The target is the sulfur carrier subunit of molybdopterin synthase from Xanthomonadales, a protein involved in making the molybdenum cofactor.

Target sequence: MSVTVTVLYFASLREAAGIEREQVQTAAADLRALYAELDARHGLRWPSQRLRVAVDGAFVGWDDALREGSEVVFIPPVSGG

Starting antibody Fv: VH: QVQLQESGPGLVKPSETLSLTCTVSGFSISDGFLHWVRQAPGKGLEWLGVIFSYGETHYNTPFTSRLTISVDTSKNQFSLKLSSVTAADTAVYYCARVETPDSEHWGQGTLVTVSS VL: EIVLTQSPDFQSVTPKEKVTITCRASQSIYYKLHWYQQKPDQSPKLLIKHASESMSGIPSRFSGSGSGTDFTLTINSLEAEDAATYYCQQIRSMLWTFGQGTKLEIK

Structure prediction before any mutation:
Amino acid sequence: MSVTVTVLYFASLREAAGIEREQVQTAAADLRALYAELDARHGLRWPSQRLRVAVDGAFVGWDDALREGSEVVFIPPVSGG
Amino acid sequence: QVQLQESGPGLVKPSETLSLTCTVSGFSISDGFLHWVRQAPGKGLEWLGVIFSYGETHYNTPFTSRLTISVDTSKNQFSLKLSSVTAADTAVYYCARVETPDSEHWGQGTLVTVSS
Amino acid sequence: EIVLTQSPDFQSVTPKEKVTITCRASQSIYYKLHWYQQKPDQSPKLLIKHASESMSGIPSRFSGSGSGTDFTLTINSLEAEDAATYYCQQIRSMLWTFGQGTKLEIK
């Protein structure tokens, strides 16, 4: 089943993708699959194990399913201070 | 239990900087999206901005030149600074935190009056 | 930018009556709308999340409905303690926006 989500890219992911946001129609079963699809498309460089994922302004799990209209954010690692 | 509490001076002079701190207990500040919202007397709720991931910030457009939101993980606190205040910045200021889709918490709010 | 417009701005109501408050979004926000109740001198209280999901402890007379751009908060058989200002909020984006508020007063 295909859904449409909005993906936001921050920091190094924004630089790698070359865009801040995009609307994505996808059949990905979960957020991990969505990230793999977008990594293949843009060359995002971080494995999902090094990132956190949020949907609609809240942290969620990588195995959570996508819902129509979600705002998805992939959050790259924070540099040590 | 999860609690958020705003603190800071209740009175700020015009043209100075309004500075508030939200102290969080019951969870790590790094595990959430941290928001500031205000409400001028007799007015509606106005979102100011959000901070997450140790420094990623987004501000409501009218405030982009005056507003700074920051986090201090060692104190489990996050802060708001609003520069060049006027009487229009008099409001109750609330901090709020979202961790998961089912977890949202608000502080009790603190009134800041801008007056000479 | 997602603008939320509530209707009405103000309503004088009689206890036991059904009250309907609407919130219209400037673009589709799917089901991603919250409703808050705010009584004088109190912080906002989340009543309904995700358009229709009542929070724990909220009286059953409160319900929410809608999706897309048109949303409704309904109070079935108003109680005197329901006199308050009600706000809708969109959470489709982490850049929150709120409706301007609907104030309910008891006749």

Numbering is sequential along each chain. Binder residues carry the prefix VH or VL, and unprefixed residues belong to the target. The site spans strands and loops, with a hydrophobic patch (Phe10, Val73, Ile75, Pro76, Val78), a central stretch from Arg52 to Val60, and a polar edge from Arg67 to Glu71.

All structures and outcomes here are computed rather than measured. Each mutant is compared with the baseline, the best design so far.

Problem 1. Judge the VH Ser30Arg/Phe33Tyr/Phe52Leu mutant: does predicted binding drop?

Solution. Yes, it drops sharply. In the starting design, VH Phe33 rests on Ala54, Gly57, Ala58 and Phe59, VH Phe52 meets Phe10 and Ile75, and VH Ser30 grazes Arg52. The mutant cannot be placed reliably. Disturbed hydrophobic packing is a plausible cause, but no single mutation can be blamed.

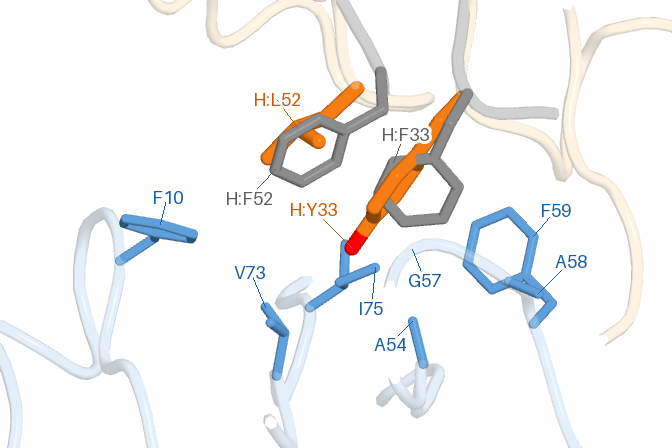
VH Phe33Tyr/Phe52Leu near Phe10, Phe59 and Ile75, with old side chains gray, new ones orange and target residues blue. Here and below, any dashes link polar atoms that lie close in one sampled model; some don't hold up in repeat predictions, and the text doesn't count them.

Problem 2. Would you expect VL Tyr30Gly/Arg92Lys to loosen the binder's hold?

Solution. Yes, the predicted hold loosens greatly. VL Tyr30 originally lies against Glu68 and Gly69, while VL Arg92 hydrogen-bonds to Thr6 and the Gly69 backbone. Glycine removes the ring, and lysine keeps the charge with fewer hydrogen-bond donors. Either could matter, as no dependable complex emerges.

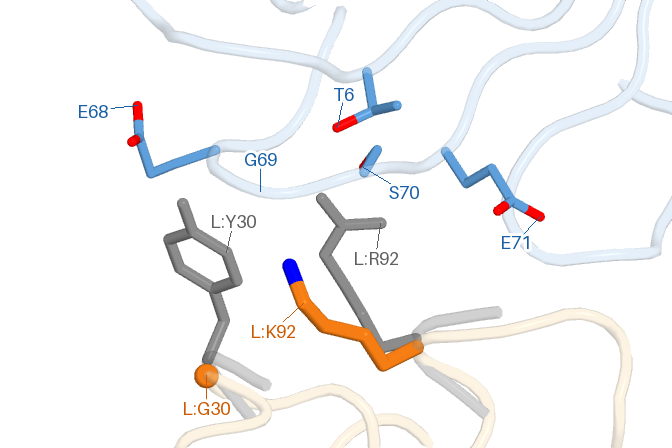
VL Tyr30Gly/Arg92Lys beside Thr6, Glu68 and Gly69.

Problem 3. Could VH Phe52Ala give the binder a tighter hold?

Solution. No, the modelled hold is far looser, and the binding arrangement becomes uncertain. A methyl group cannot fill the space of a phenyl ring, which suggests that this baseline depends on VH Phe52 to cover Phe10 and Ile75.

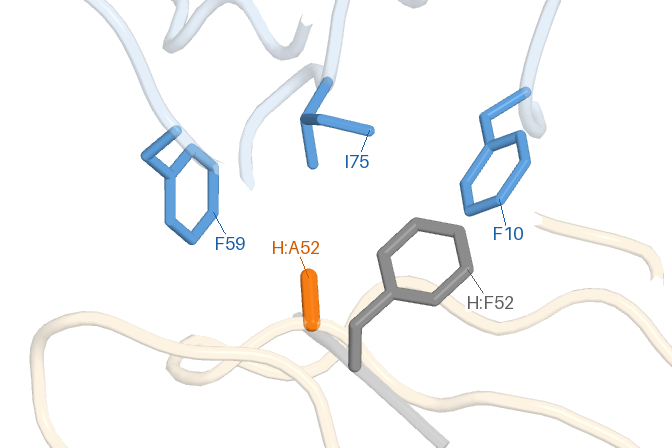
VH Phe52Ala with Phe10, Phe59 and Ile75.

Problem 4. True or false: VL Tyr30Ala makes the antibody a weaker binder.

Solution. True, it is predicted to be much weaker, with no trustworthy placement. Alanine removes the ring that lies on Glu68 and Gly69. Glycine leaves the target's backbone exposed, so a broad, flat side chain probably suits this spot. The starting design remains the baseline.

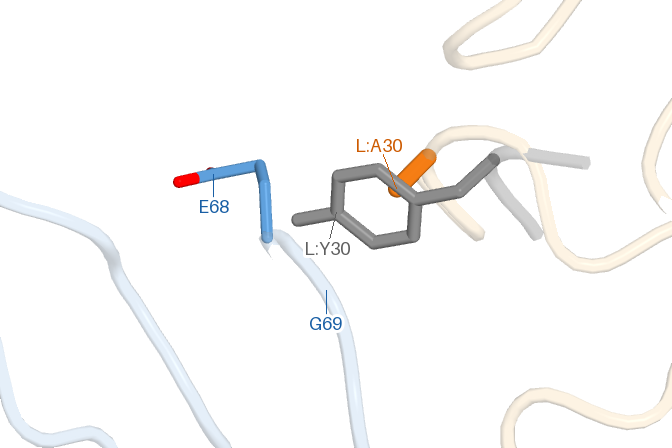
VL Tyr30Ala next to Glu68 and Gly69.

Problem 5. Where does VH Ser53His/Glu56Ile/Glu99His stand relative to the baseline in binding the target?

Solution. Far ahead in the prediction, and it becomes the baseline. Where serine only brushed the target, VH His53 packs against Ile75 and Pro76 and hydrogen-bonds to the Pro76 backbone. VH Ile56 gives Phe10 a nonpolar neighbour in place of a charged one. VH His99 keeps the backbone-to-backbone hydrogen bond with Phe59 and adds packing there. Meanwhile, VL Arg92 loses its contacts with Thr6 and Gly69. Better coverage of hydrophobic surface probably outweighs that loss, though the mutations share the credit.

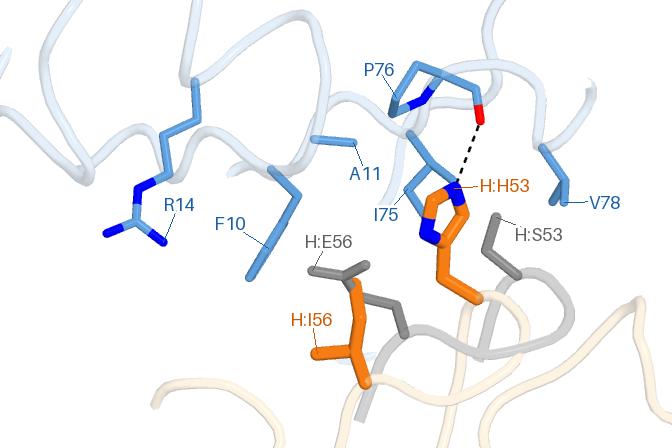
VH Ser53His/Glu56Ile near Phe10, Ile75 and Pro76.

Problem 6. Would VH Asp31Glu/His53Trp outcompete the baseline for the target?

Solution. No, it is predicted to lose heavily. VH Trp53 retains the histidine's contacts and also reaches Val78. However, the salt bridge from VH Asp31 to Arg52 disappears, and the longer glutamate merely skims Phe59. The lost charge pair may be responsible, although tryptophan's bulk cannot be excluded.

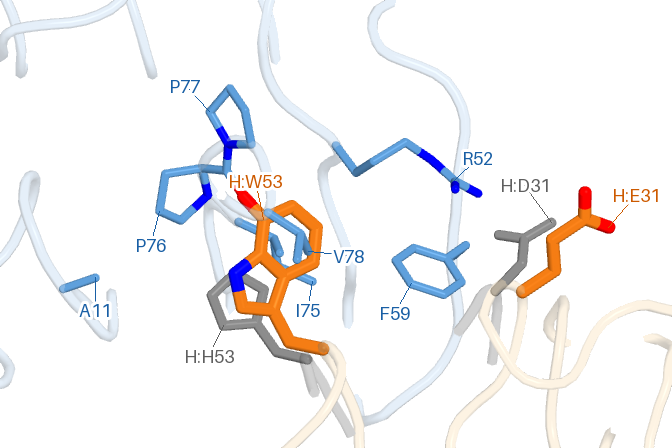
VH Asp31Glu/His53Trp with Arg52, Phe59, Pro76 and Val78.

Problem 7. Judge the VH His99Trp mutant: does binding drop?

Solution. Yes, computed binding drops steeply. Tryptophan, like histidine, packs against Phe59 and keeps the backbone hydrogen bond to it, so the contacts do not explain the loss. The larger ring may simply be harder to accommodate.

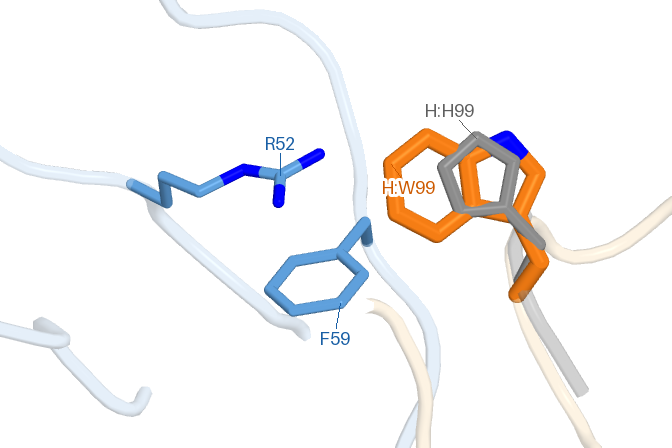
VH His99Trp beside Arg52 and Phe59.

Problem 8. Would you expect VH His99Asp/VL Ile91Arg to loosen the hold?

Solution. No, the predicted hold is about the same, and the baseline stays. VH Asp99 gives up packing on Phe59 but keeps the backbone bond, while VL Arg91 retains little of isoleucine's contact with Asp56. Those packing contacts appear dispensable, unless the mutations compensate in some other way.

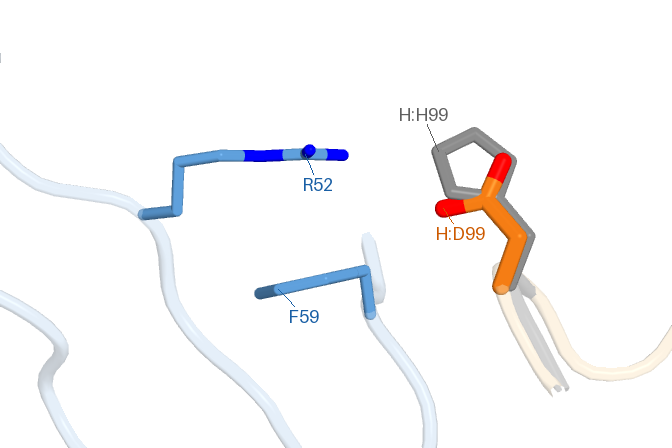
VH His99Asp beside Arg52 and Phe59.

Problem 9. Could VH Gly32Lys/VH Tyr54Met/VL Tyr30Phe tighten the hold?

Solution. No, a far looser hold is predicted, without a reliable structure. In the baseline, VH Gly32 sits at the edge of Phe59, VH Tyr54 contacts Val78, and VL Tyr30 covers Glu68 and Gly69. Lysine adds bulk and charge, methionine removes a ring, and phenylalanine removes a hydroxyl. Their effects cannot be separated.

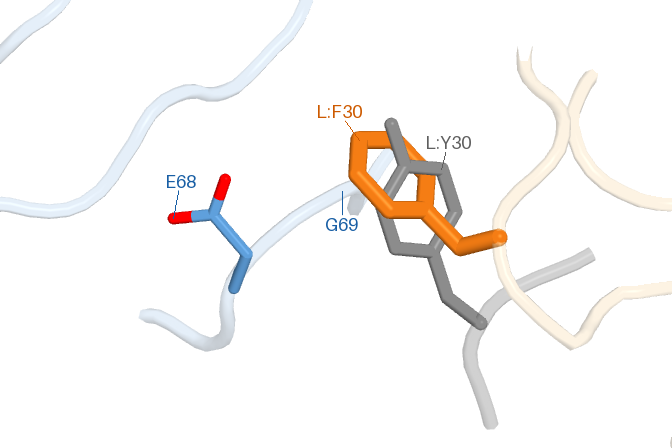
VL Tyr30Phe next to Glu68 and Gly69.

Problem 10. True or false: VH His99Leu/VH Pro101Val/VL Tyr30Glu weakens binding.

Solution. True, modelled binding is weaker. VH Leu99 preserves the packing and backbone bond with Phe59. VH Val101 hardly reaches Ala58, whereas proline sat against both Ala58 and Val60. VL Glu30 loses the Gly69 contact and puts a negative charge against Glu68. Poorer packing and repulsion are both plausible costs.

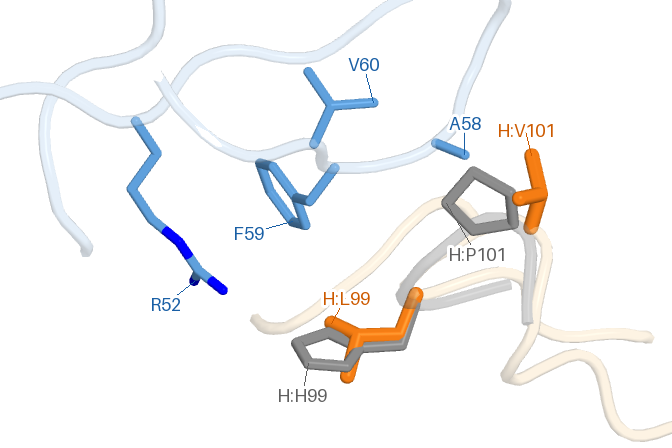
VH His99Leu/Pro101Val near Ala58, Phe59 and Val60.

Problem 11. Where does VH Phe33Leu/VH Ile56Gln/VL Arg92Gly stand against the baseline?

Solution. Far behind in predicted binding, with no settled position on the target. Leucine replaces the ring lying over Ala54 and Gly57 to Phe59, and glutamine makes Phe10's neighbour polar. VL Arg92 only grazes Glu71 in this baseline, so the VH mutations are likelier causes, though glycine could also make the VL loop more flexible.

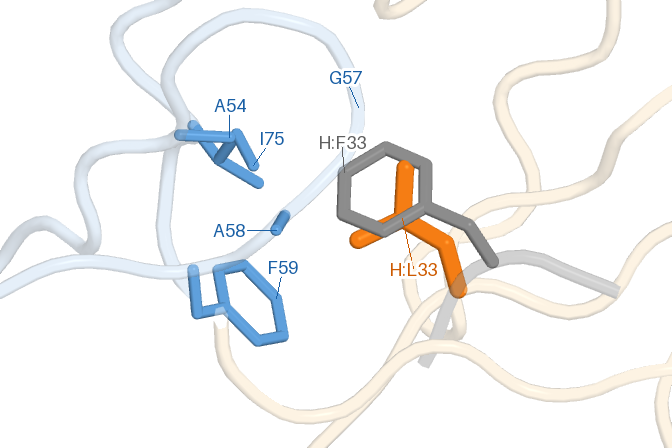
VH Phe33Leu with Ala54, Gly57, Ala58 and Phe59.

Problem 12. Would VH Gly32Met/Phe33Tyr outcompete the baseline?

Solution. No, it is expected to lose by a wide margin. Methionine adds a side chain where glycine lightly touched Phe59, and tyrosine adds a hydroxyl to the ring seated on Ala54 and Gly57 to Phe59. Crowding is a reasonable guess, but the modelled complex is too uncertain to confirm it.

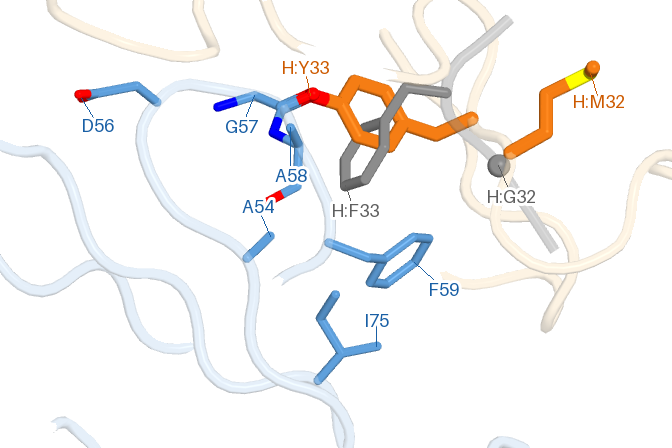
VH Gly32Met/Phe33Tyr near Ala54, Gly57 and Phe59.

Problem 13. Judge the VL Ser93Asn mutant: does binding drop?

Solution. No, predicted binding climbs, and the mutation joins the baseline. Serine hydrogen-bonds to Glu71 through both its backbone and its side chain, while asparagine keeps only the backbone bond. The side-chain bond therefore seems unnecessary, but the contacts do not account for the gain.

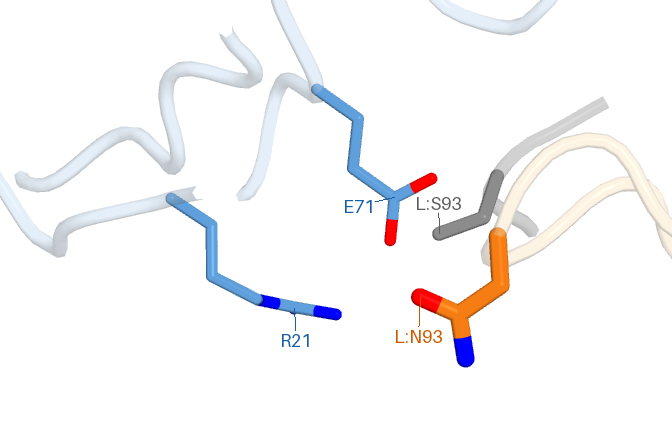
VL Ser93Asn with Arg21 and Glu71.

Problem 14. Would you expect VH Phe33Val/VL Met94His to loosen the hold?

Solution. Yes, the computed hold loosens greatly, leaving no credible bound arrangement. Valine is probably too short to cover Ala54 and Gly57 to Phe59 as VH Phe33 does. Histidine also replaces the flexible VL Met94, which rests on Gly57, with a polar ring, so the blame cannot be assigned.

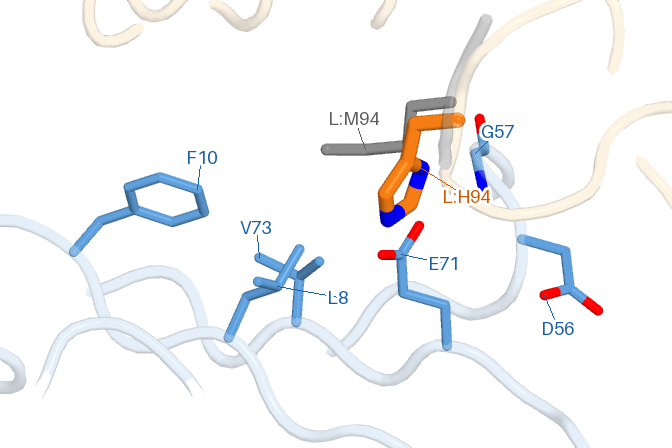
VL Met94His near Asp56, Gly57 and Glu71.

Problem 15. Could VH Phe52Gly give a tighter hold?

Solution. No, the predicted hold stays similar, and the baseline keeps VH Phe52. Glycine loses the Phe10 contact, but VH Tyr54 gains packing on Ile75 and Pro76 and takes over the Pro76 backbone bond from VH His53. Why was alanine so costly here earlier? VH Phe52 then covered Ile75 as well, and the remodelled loop probably depends less on its ring.

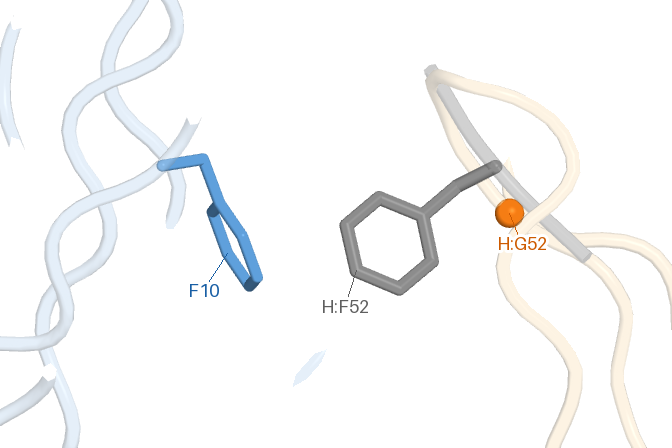
VH Phe52Gly beside Phe10.

Problem 16. True or false: VH His53Phe/VL Asn93Asp makes the antibody a weaker binder.

Solution. False, it is predicted to be stronger, and both mutations are kept. VH Phe53 trades histidine's Pro76 contacts for Phe10 and Val73 while retaining Ile75. VH Tyr54 now supplies the Pro76 backbone bond and also reaches Phe10 and Ala11. VL Asp93 keeps its backbone bond to Glu71 despite bringing like charges together. Fuller hydrophobic packing is the likelier explanation, but neither mutation is tested alone.

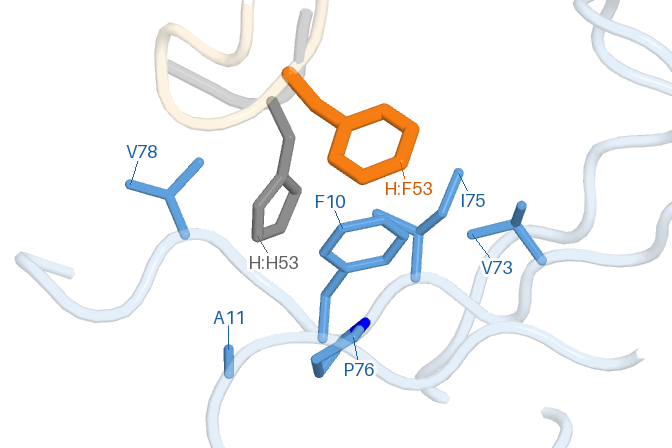
VH His53Phe among Phe10, Val73, Ile75 and Pro76.

The best design overall carries VH Ser53Phe/Glu56Ile/Glu99His and VL Ser93Asp. It is predicted to bind far better than the start, with a confidently modelled interface.

Final sequence: VH: QVQLQESGPGLVKPSETLSLTCTVSGFSISDGFLHWVRQAPGKGLEWLGVIFFYGITHYNTPFTSRLTISVDTSKNQFSLKLSSVTAADTAVYYCARVHTPDSEHWGQGTLVTVSS VL: EIVLTQSPDFQSVTPKEKVTITCRASQSIYYKLHWYQQKPDQSPKLLIKHASESMSGIPSRFSGSGSGTDFTLTINSLEAEDAATYYCQQIRDMLWTFGQGTKLEIK

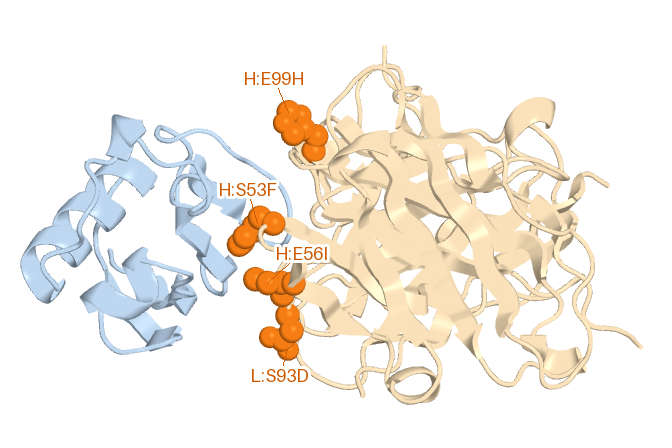
The final complex, with the target pale blue, the binder pale orange and side chains that differ from the start as orange spheres.

The predictions favor aromatic and nonpolar side chains over the target's hydrophobic patch: VH Phe53, VH Tyr54 and VH Ile56, with a hydrogen bond to the Pro76 backbone. VH Phe52 appears to matter less once its neighbours cover that surface.

Along the central stretch, they favor keeping VH Phe33, VH Pro101 and the salt bridge from VH Asp31 to Arg52, although these are changed only in combinations. VH position 99 bonds to Phe59 through its backbone, and histidine serves well there.

At the polar edge, they favor the broad ring of VL Tyr30 over Glu68 and Gly69. The best design also has a backbone bond from VL Asp93 to Glu71, hydrogen bonds from VL Tyr31 to Asp56 and Ser70, and salt bridges from VL Lys32 to Asp56 and Glu71 and from VL Glu53 to Arg67.

The clearest things to avoid are a small residue at VL position 30 and tryptophan at VH position 99. With less certainty, the predictions also disfavor an acid at VL position 30, bulk at VH position 32 and replacing VH Phe33.